# Minibinder mutations against a Pantoea winged helix-turn-helix protein

The target was a winged helix-turn-helix domain-containing protein from Pantoea sp. LMR881.

Target sequence: MDEVTSTHHCYRLNDLIEFCPFNKTLRSLVNAEAHTTLTAPAALCLKLLLEKHSEVVLQKEFYPYVWGKEGERTTTNTLYQNISLVRRGLSYIENDFGNVVQTIPRQGFKLDDALKVELIPGLELHTQLTVKNVINSQKNASLPLNFFFLKRRCL

Starting binder sequence: DEEEEEEFEDAAERFMDLYYDSEDEEFRRRNAALAAAMERYKDRKSKLSPEEFREFFRQVKRALQ

Folding the sequences together gives this model.
């Protein structure tokens, strides 16, 4: 697998949700106030599903991936609890979005085939956010004193 | 027996999916004991007597209705 050299790539889901595995965050791409953070195990479950997004991820694949060696002692109930946390996190951002995580009987879990998944290099996304933040928050440049030149709107 | 074990695994997985995803507090309370028992039985099913297995299976199927 060709990984981006950046350690901070993110996923865009149906152009509605951004998931960043590095910091375990889910955020809305249409409502800047909607965001949440997953637990580490739940975030790893979602990451594995996204890495294999068109395929069924077998239950046995989750344990070592999510919990490493401790996966040998991790219960099935714990796996299902974390899948539920993924679904709830997604649905918190966008109503019913957790339904994209499907249980495949006697096998494991998969993402809905209709889900559009786009991998966004973290460096590129970070650069875009920085530029947008400067432009959008010129009035919020966090200047505690008079900054007349910035407020004169040389745009 | 193998068919019945597969049907149980299928039902148990559907139950755990339903239980942990449910926002219905009454459903969660009603089935909390079964969910706790699931952890013991699913991970130790080779130790169940046939009668214990069938009774557990009935409870799971009832919870799915």
């Amino acid at each position: 697998m060709d990984e981006v050299t950046s350690t901070h790539h993110c996923y865009r889901l149906n152009d509605l949700i951004e998931f960043c595995p590095f910091n375990k965050t889910l955020r809305s791409l249409v409502n800047a106030e909607a965001h949440t953070t997953l637990t580490a195990p739940a975030a790893l479950c979602l990451k594995l599903l996204l890495e294999k997004h068109s395929e069924v991820v077998l239950q046995k694949e989750f344990y070592p991936y999510v919990w490493g060696k401790e996966g040998e002692r991790t219960t099935t109930n714990t796996l299902y609890q974390n899948i539920s946390l993924v679904r709830r996190g997604l649905s918190y951002i966008e109503n019913d979005f957790g339904n994209v995580v499907q249980t495949i009987p006697r096998q494991g879990f998969k993402l809905d085939d209709a889900l559009k998944v786009e991998l966004i290099p973290g460096l590129e996304l970070h650069t875009q956010l920085t530029v947008k933040n400067v432009i959008n928050s010129q009035k919020n440049a966090s200047l505690p004193l008079n900054f007349f030149f910035l407020k004169r709107r040389c745009l | 027996d193998e068919e019945e074990e597969e049907e149980f695994e299928d039902a148990a997985e559907r139950f755990m999916d339903l239980y942990y995803d449910s926002e219905d507090e009454e459903f969660r309370r009603r089935n909390a004991a079964l969910a706790a028992a699931m952890e013991r039985y699913k991970d130790r099913k080779s130790k169940l007597s046939p009668e214990e297995f069938r009774e557990f299976f009935r409870q799971v199927k009832r919870a799915l209705q």

All structures and binding effects described here were predicted by computation, and none was measured.

## Binder helices 1 and 2

The first candidate carried p.Glu39Ser in binder helix 2. The contacts of Glu39 were unknown, because the starting design could not be placed reliably on the target. Computed binding went up sharply, and this candidate became the parent, the best design so far and the basis for further mutations. Ser39 lay against target Asn77 and hydrogen-bonded to its backbone, suggesting that a small polar side chain suited this close approach.

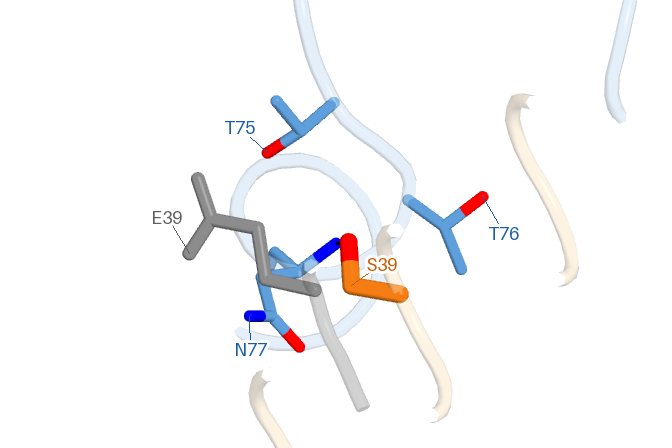
Binder p.Glu39Ser near target Thr75, Thr76 and Asn77, with the old side chain in gray, the new one in orange and target residues in blue. Each close-up shows one of several predicted models, with close polar atoms joined by dashes; the text counts only contacts that most of the models share.

Next came p.Glu9Arg/p.Asp17Leu/p.Asp43Glu. On the target, Glu9 had touched Arg106, and Asp43 had met Thr75 and hydrogen-bonded to Thr76. Asp17 had contacted Tyr80, hydrogen-bonded to Thr103 and formed a salt bridge with Arg87. Predicted binding was far weaker, with no reliable placement. Losing the salt bridge, bringing like charges together and lengthening residue 43 were all plausible, inseparable causes.

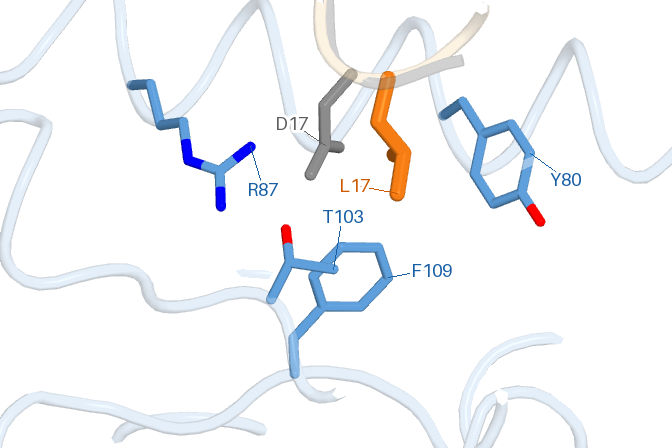
Binder p.Asp17Leu with target Tyr80, Arg87, Thr103 and Phe109.

In p.Tyr20Phe/p.Lys61Glu, the original tyrosine had rested against target Asn77, Tyr80 and Gln81 and hydrogen-bonded to Asn77, while Lys61 had no lasting target contact. The pair scored above the parent and was carried forward. Phe20 lost that hydrogen bond but kept the packing and the main-chain bonds to target Ser84 and Arg88; Glu61 stayed off the interface. The hydroxyl appeared dispensable, although the contacts did not explain the gain.

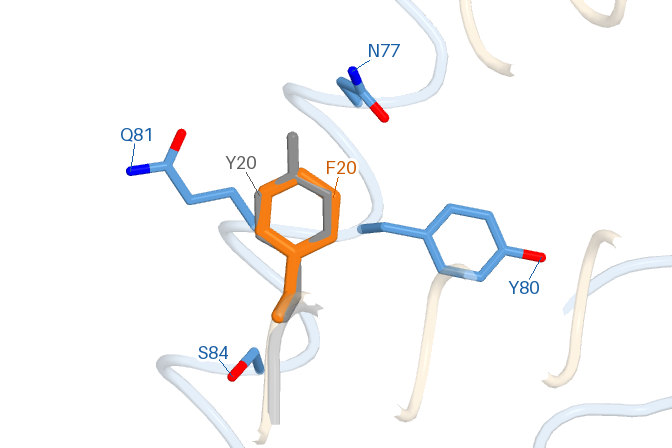
Binder p.Tyr20Phe with target Asn77, Tyr80, Gln81 and Ser84.

The candidate p.Asp21Asn/p.Ala35Val altered an aspartate bonded to target Ser84, Arg87 and Arg88, and an alanine whose main chain bonded to target Asn77. It was predicted to destabilize the complex greatly. Val35 kept its bond, but Asn21 only grazed its former partners. Losing the Arg87 salt bridge was the likelier cause, and a new bridge from binder Glu6 to target Arg106 evidently did not compensate.

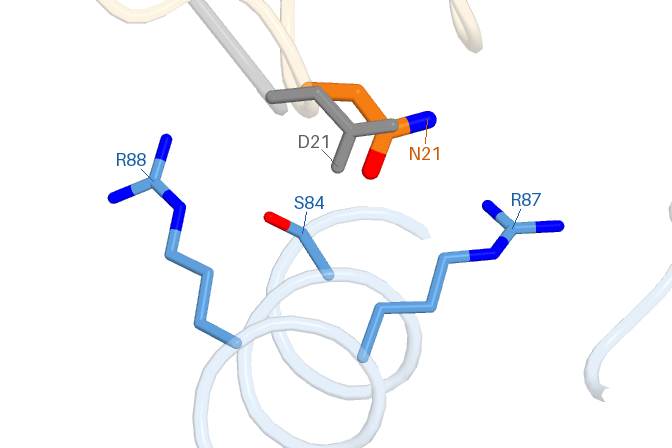
Binder p.Asp21Asn with target Ser84, Arg87 and Arg88.

## The target surface around Tyr80 and Arg106

The single mutation p.Glu13Trp replaced a helix 1 glutamate that hydrogen-bonded to the backbone of target Arg106. Computed binding went down. Trp13 spread across target Gln59, Tyr80, Thr103 and Pro105 through Phe109, but the hydrogen bond disappeared. Binder Met16, Asp17 and Ala35 also lost contacts with target Thr76, Tyr80 and Asn77, respectively. The broader packing apparently did not repay these losses.

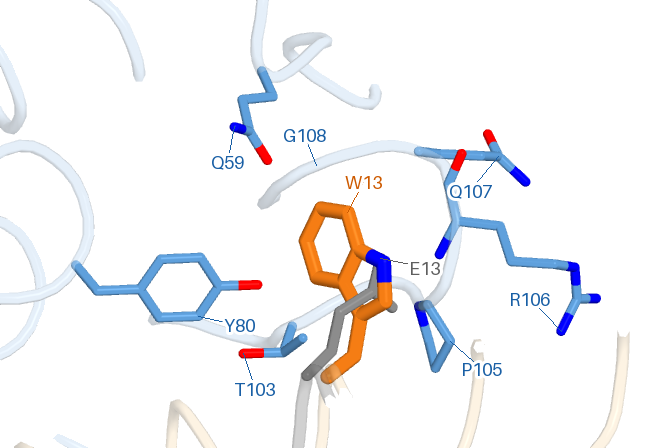
Binder p.Glu13Trp with target Gln59, Tyr80, Thr103 and Pro105 through Gly108.

In p.Glu13Trp/p.Glu23Leu/p.Glu25Pro, the same mutation was joined by changes to Glu23, a loop residue that brushed target Arg88, and Glu25, which had no persistent contact. This candidate scored far below the parent and could not be positioned with confidence. Proline may have disturbed helix 2, but its effect was not isolated.

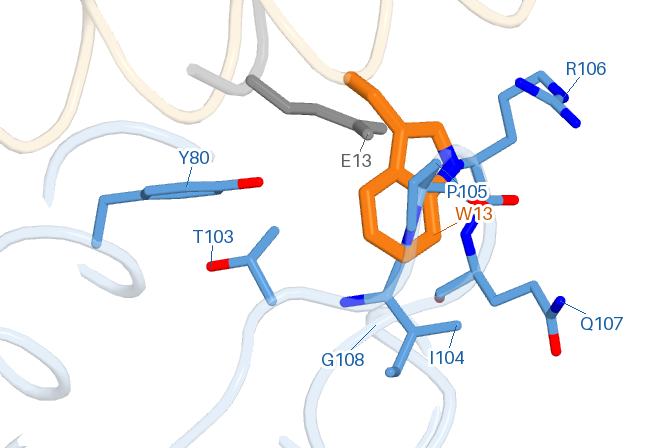
Binder p.Glu13Trp, overlaid on the parent's pose, with target Tyr80 and Thr103 through Gly108.

The combination p.Met16Leu/p.Phe20Tyr/p.Ser39Glu restored two starting residues and replaced a methionine that touched target Thr76 and Tyr80. Phe20 and Ser39 had both adjoined target Asn77. Together the mutations were predicted to diminish binding severely. Tyr20 regained its hydrogen bond, but Leu16 no longer reached Thr76, and Glu39 made no bond to the Asn77 backbone. The result was consistent with the earlier preference for Ser39.

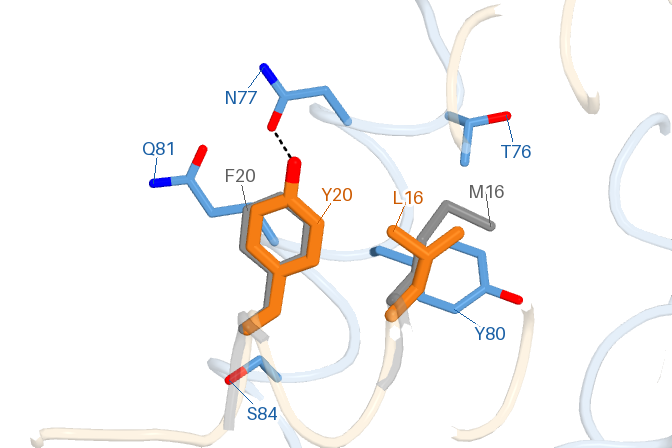
Binder p.Met16Leu/p.Phe20Tyr with target Thr76, Asn77, Tyr80, Gln81 and Ser84.

With p.Glu6Asn/p.Glu13Trp, both replaced glutamates had contacted target Arg106, Glu13 through a hydrogen bond. Predicted binding was weaker. Asn6 still touched Arg106, and the remaining contact changes matched those of tryptophan alone, which probably accounted for the decline.

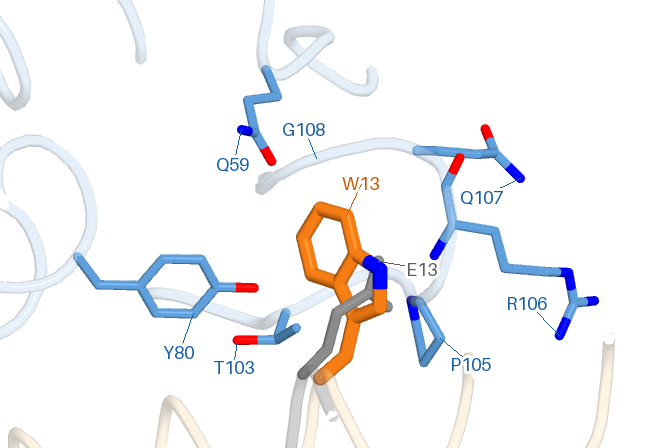
Binder p.Glu13Trp with target Gln59, Tyr80, Thr103 and Pro105 through Gly108.

## Contacts with target Arg87, Arg88 and Thr76

On its own, p.Asp17Ser changed the binder residue that engaged target Tyr80, Arg87 and Thr103. Computed binding went down steeply. Ser17 retained only the hydrogen bond to Thr103. A short, neutral side chain apparently could not replace the carboxylate's salt bridge and packing, in keeping with the earlier candidate containing Leu17.

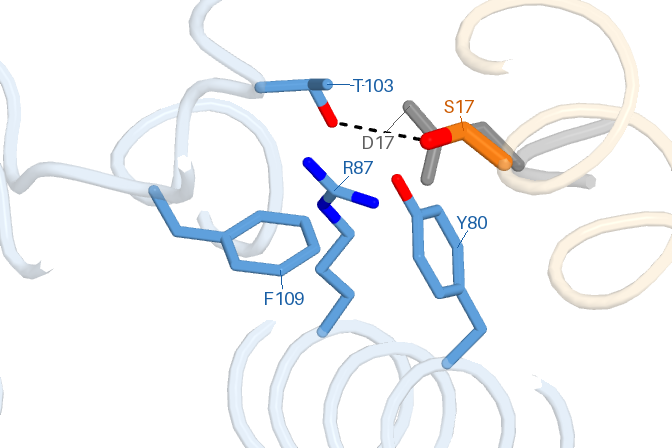
Binder p.Asp17Ser with target Tyr80, Arg87, Thr103 and Phe109.

The next candidate was p.Glu7Ala/p.Glu23Leu/p.Lys42Met. Glu7 had no stable target contact, Glu23 skimmed target Arg88, and Lys42 lay against target Thr76. The set was predicted to stabilize the complex and became the parent. Ala7 and Leu23 added no contacts, and binder Ala35 lost its bond to target Asn77, but Met42 reached both Thr76 and Tyr80. A flexible nonpolar chain beside that aromatic ring was a plausible benefit, though it was not tested alone.

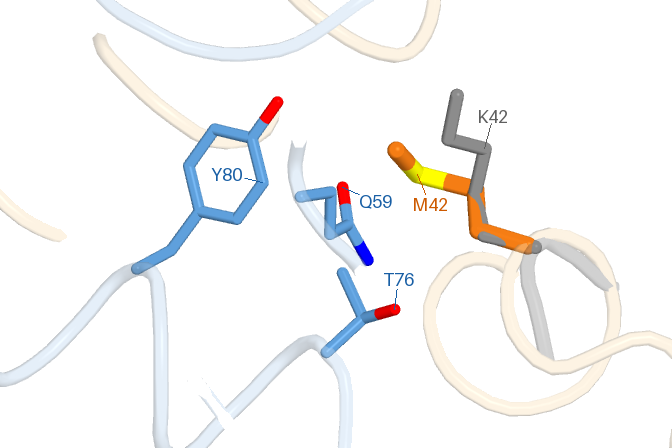
Binder p.Lys42Met with target Gln59, Thr76 and Tyr80, the old binder overlaid on the new pose.

## Binder positions 13 and 20

In this parent, p.Glu13Trp replaced a glutamate that touched target Pro105 as well as bonding to the Arg106 backbone. The candidate scored below its parent. Trp13 again covered a wide patch without the hydrogen bond, while binder Asp17 and Met42 both lost contact with target Tyr80. The bulky ring may have competed with its neighbors for that tyrosine.

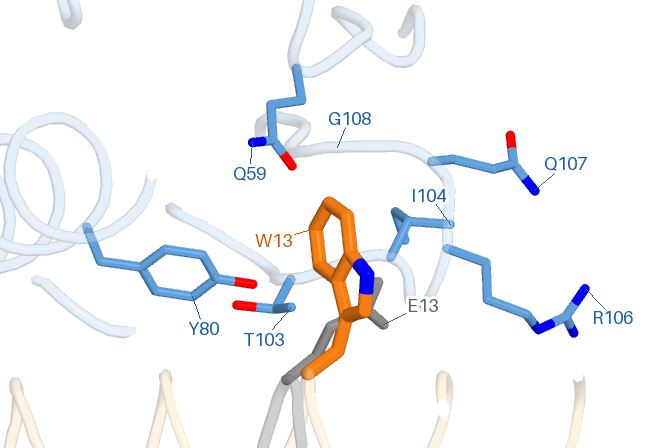
Binder p.Glu13Trp with target Gln59, Tyr80, Thr103, Ile104 and Arg106 through Gly108.

The mutations p.Glu13Leu/p.Phe20Ile/p.Ala32Met affected the same glutamate, the ring lying on target Asn77, Tyr80 and Gln81, and an alanine without steady contacts. Predicted binding was much weaker, and no dependable pose emerged. Leucine could not supply the glutamate's hydrogen bond, and branched isoleucine may have fitted poorly, but neither could be singled out.

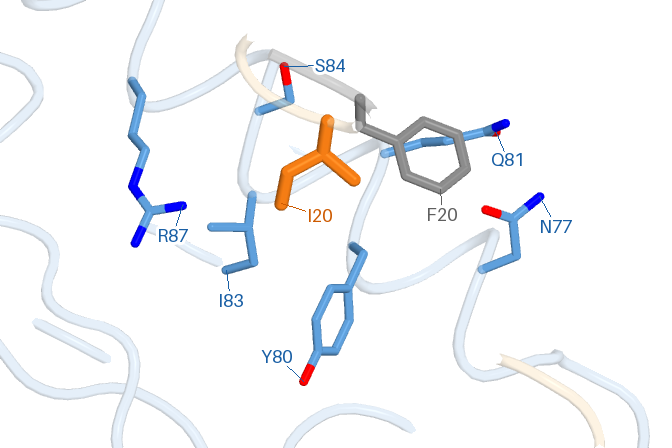
Binder p.Phe20Ile with target Asn77, Tyr80, Gln81, Ile83, Ser84 and Arg87.

## Binder helix 2 and the preceding loop

The mutation p.Arg28Gln removed a positive charge that sat near the equally positive target Arg88. It was predicted to diminish binding greatly, leaving the binder's placement uncertain. The contacts did not explain this, since relieving a repulsion would ordinarily be expected to help.

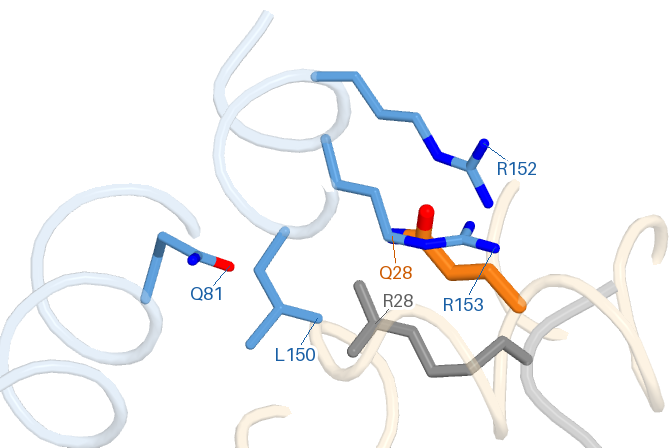
Binder p.Arg28Gln, overlaid on the parent's pose, with target Gln81, Leu150, Arg152 and Arg153.

Position 39 was changed by p.Ser39Pro; in this parent, the serine hydrogen-bonded to the backbone of both target Thr76 and Asn77. The candidate scored far below the parent and had no well-defined binding arrangement. Proline lacks a hydroxyl and tends to distort helices, and either property could have been responsible.

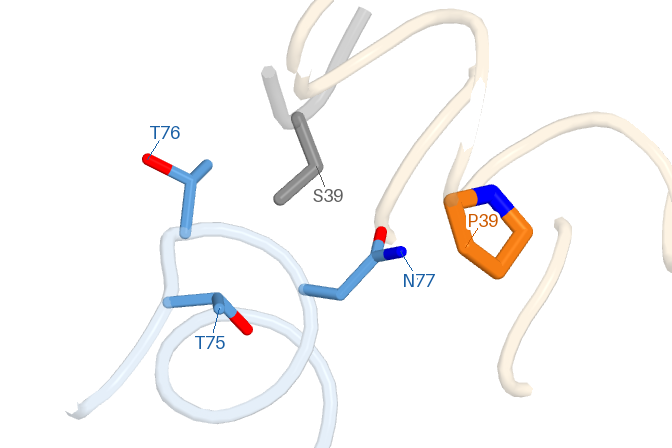
Binder p.Ser39Pro, overlaid on the parent's pose, with target Thr75, Thr76 and Asn77.

The candidate p.Glu13Tyr/p.Leu23Gly/p.Arg28Glu changed the glutamate at target Pro105 and Arg106, along with two residues near target Arg88. Computed binding went down. Tyr13 touched Pro105 and Arg106 without the hydrogen bond, and Gly23 and Glu28 made only glancing contact with Arg88. Binder Asp17 and Met42 lost target Tyr80, echoing the effect of tryptophan, and binder Ser22 lost a main-chain bond to Arg88. The pose survived, so a positive charge at position 28 did not appear strictly necessary.

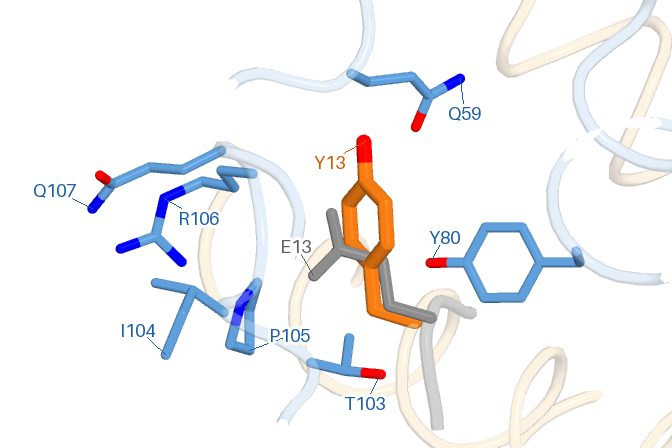
Binder p.Glu13Tyr with target Gln59, Tyr80 and Thr103 through Gln107.

## The target-facing side of binder helix 1

The mutation p.Phe20Gln exchanged the ring against target Asn77, Tyr80 and Gln81 for an amide. It was predicted to boost binding and was adopted into the parent. Gln20 hydrogen-bonded to Asn77, still lay against Tyr80 and Gln81, and kept the main-chain bonds to Ser84 and Arg88, although binder Ser22 lost its own bond to Arg88. Because Tyr20 had also bonded to Asn77, the advantage probably came from making that bond with a slimmer, more flexible side chain.

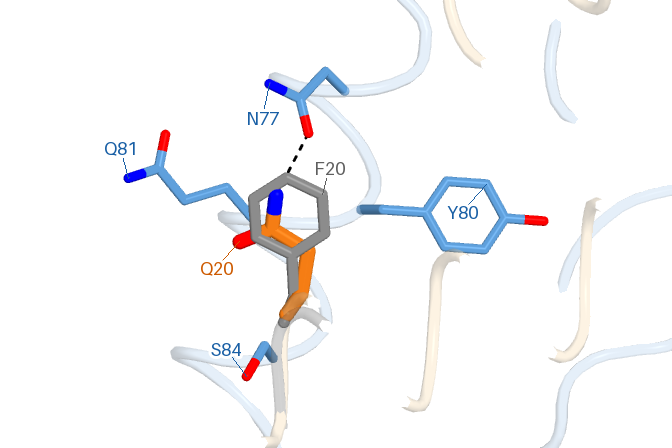
Binder p.Phe20Gln with target Asn77, Tyr80, Gln81 and Ser84.

Alongside Gln20, p.Glu13Trp again replaced the glutamate at target Pro105 and Arg106. Predicted binding was far weaker. Trp13 contacted target Gln59, Tyr80 and Pro105 through Gly108, but made no hydrogen bond. Its neighbors kept their contacts this time, pointing to the loss of the glutamate itself as the common liability. The contacts did not explain why the penalty was larger.

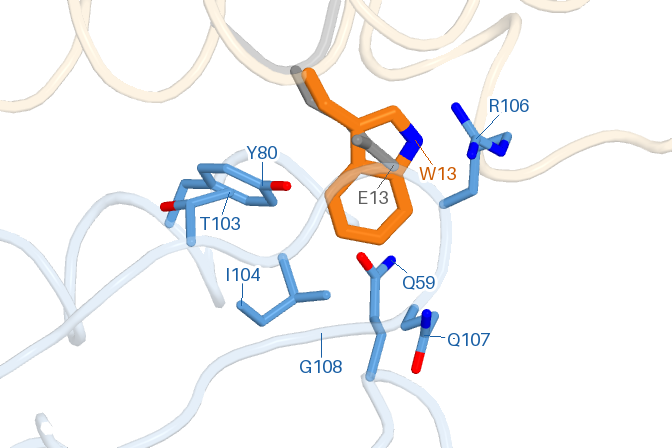
Binder p.Glu13Trp with target Gln59, Tyr80, Thr103, Ile104 and Arg106 through Gly108.

In p.Glu13Trp/p.Gln20Phe/p.Lys45Glu, the replaced Glu13 and Gln20 had hydrogen-bonded to target Arg106 and Asn77, respectively, while Lys45 had no lasting contact. The combination was predicted to destabilize the complex strongly. Both bonds disappeared, binder Asp17 and Met42 lost target Tyr80, and Glu45 remained off the interface. Added aromatic packing and a restored bond from binder Ser22 to target Arg88 apparently fell short of compensating.

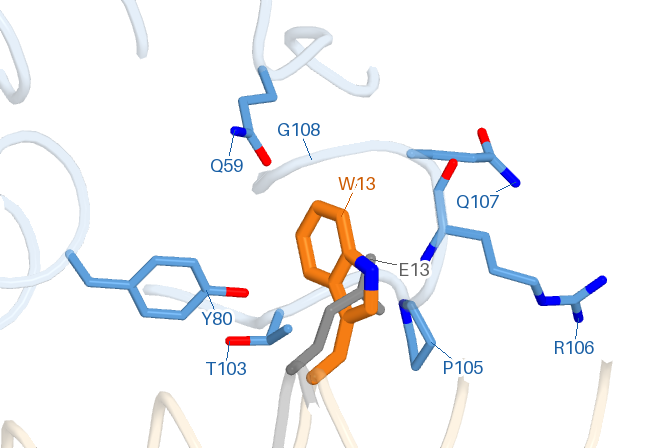
Binder p.Glu13Trp with target Gln59, Tyr80, Thr103 and Pro105 through Gly108.

## The overall interface

The best design carried p.Glu7Ala/p.Tyr20Gln/p.Glu23Leu/p.Glu39Ser/p.Lys42Met/p.Lys61Glu. Its predicted binding was far stronger than that of the starting design, and its interface was modelled with confidence.

Final binder sequence: DEEEEEAFEDAAERFMDLYQDSLDEEFRRRNAALAAAMSRYMDRKSKLSPEEFREFFRQVERALQ

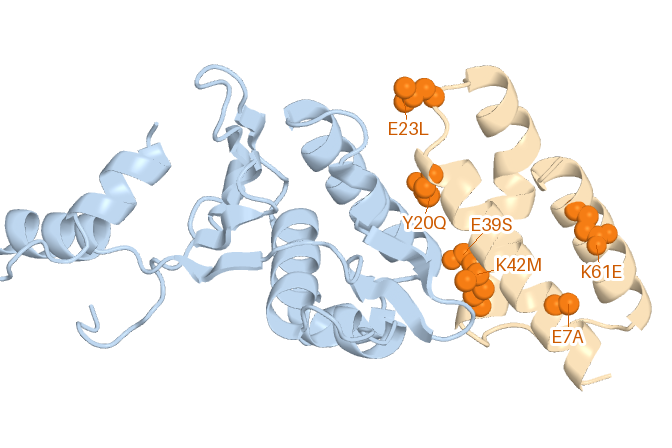
The final complex, with the target in pale blue, the binder in pale orange and side chains that differ from the start as orange spheres.

The predictions favored an acidic face on binder helix 1. Asp17 and Asp21 paired with target Arg87, while Glu6, Glu9, Asp10 and Glu13 gathered at target Arg106, where Asp10 formed a salt bridge and Glu13 bonded to the backbone. Position 20 did best with a flexible amide that could reach target Asn77 while lying against Tyr80 and Gln81.

On helix 2, the predictions favored a small hydrogen-bonding serine at position 39, with Asp43 bonding to target Thr76. Binder Met16 and Met42 supplied nonpolar contact with target Tyr80, although neither was tested alone.

The changes to avoid, by these predictions, were neutralizing binder Asp17 or Asp21, placing glutamate or proline at position 39, and replacing Arg28 with glutamine. Bulky hydrophobic residues at position 13 were also disfavored: tryptophan touched much more of the target than glutamate did, yet lowered computed binding in every background tested.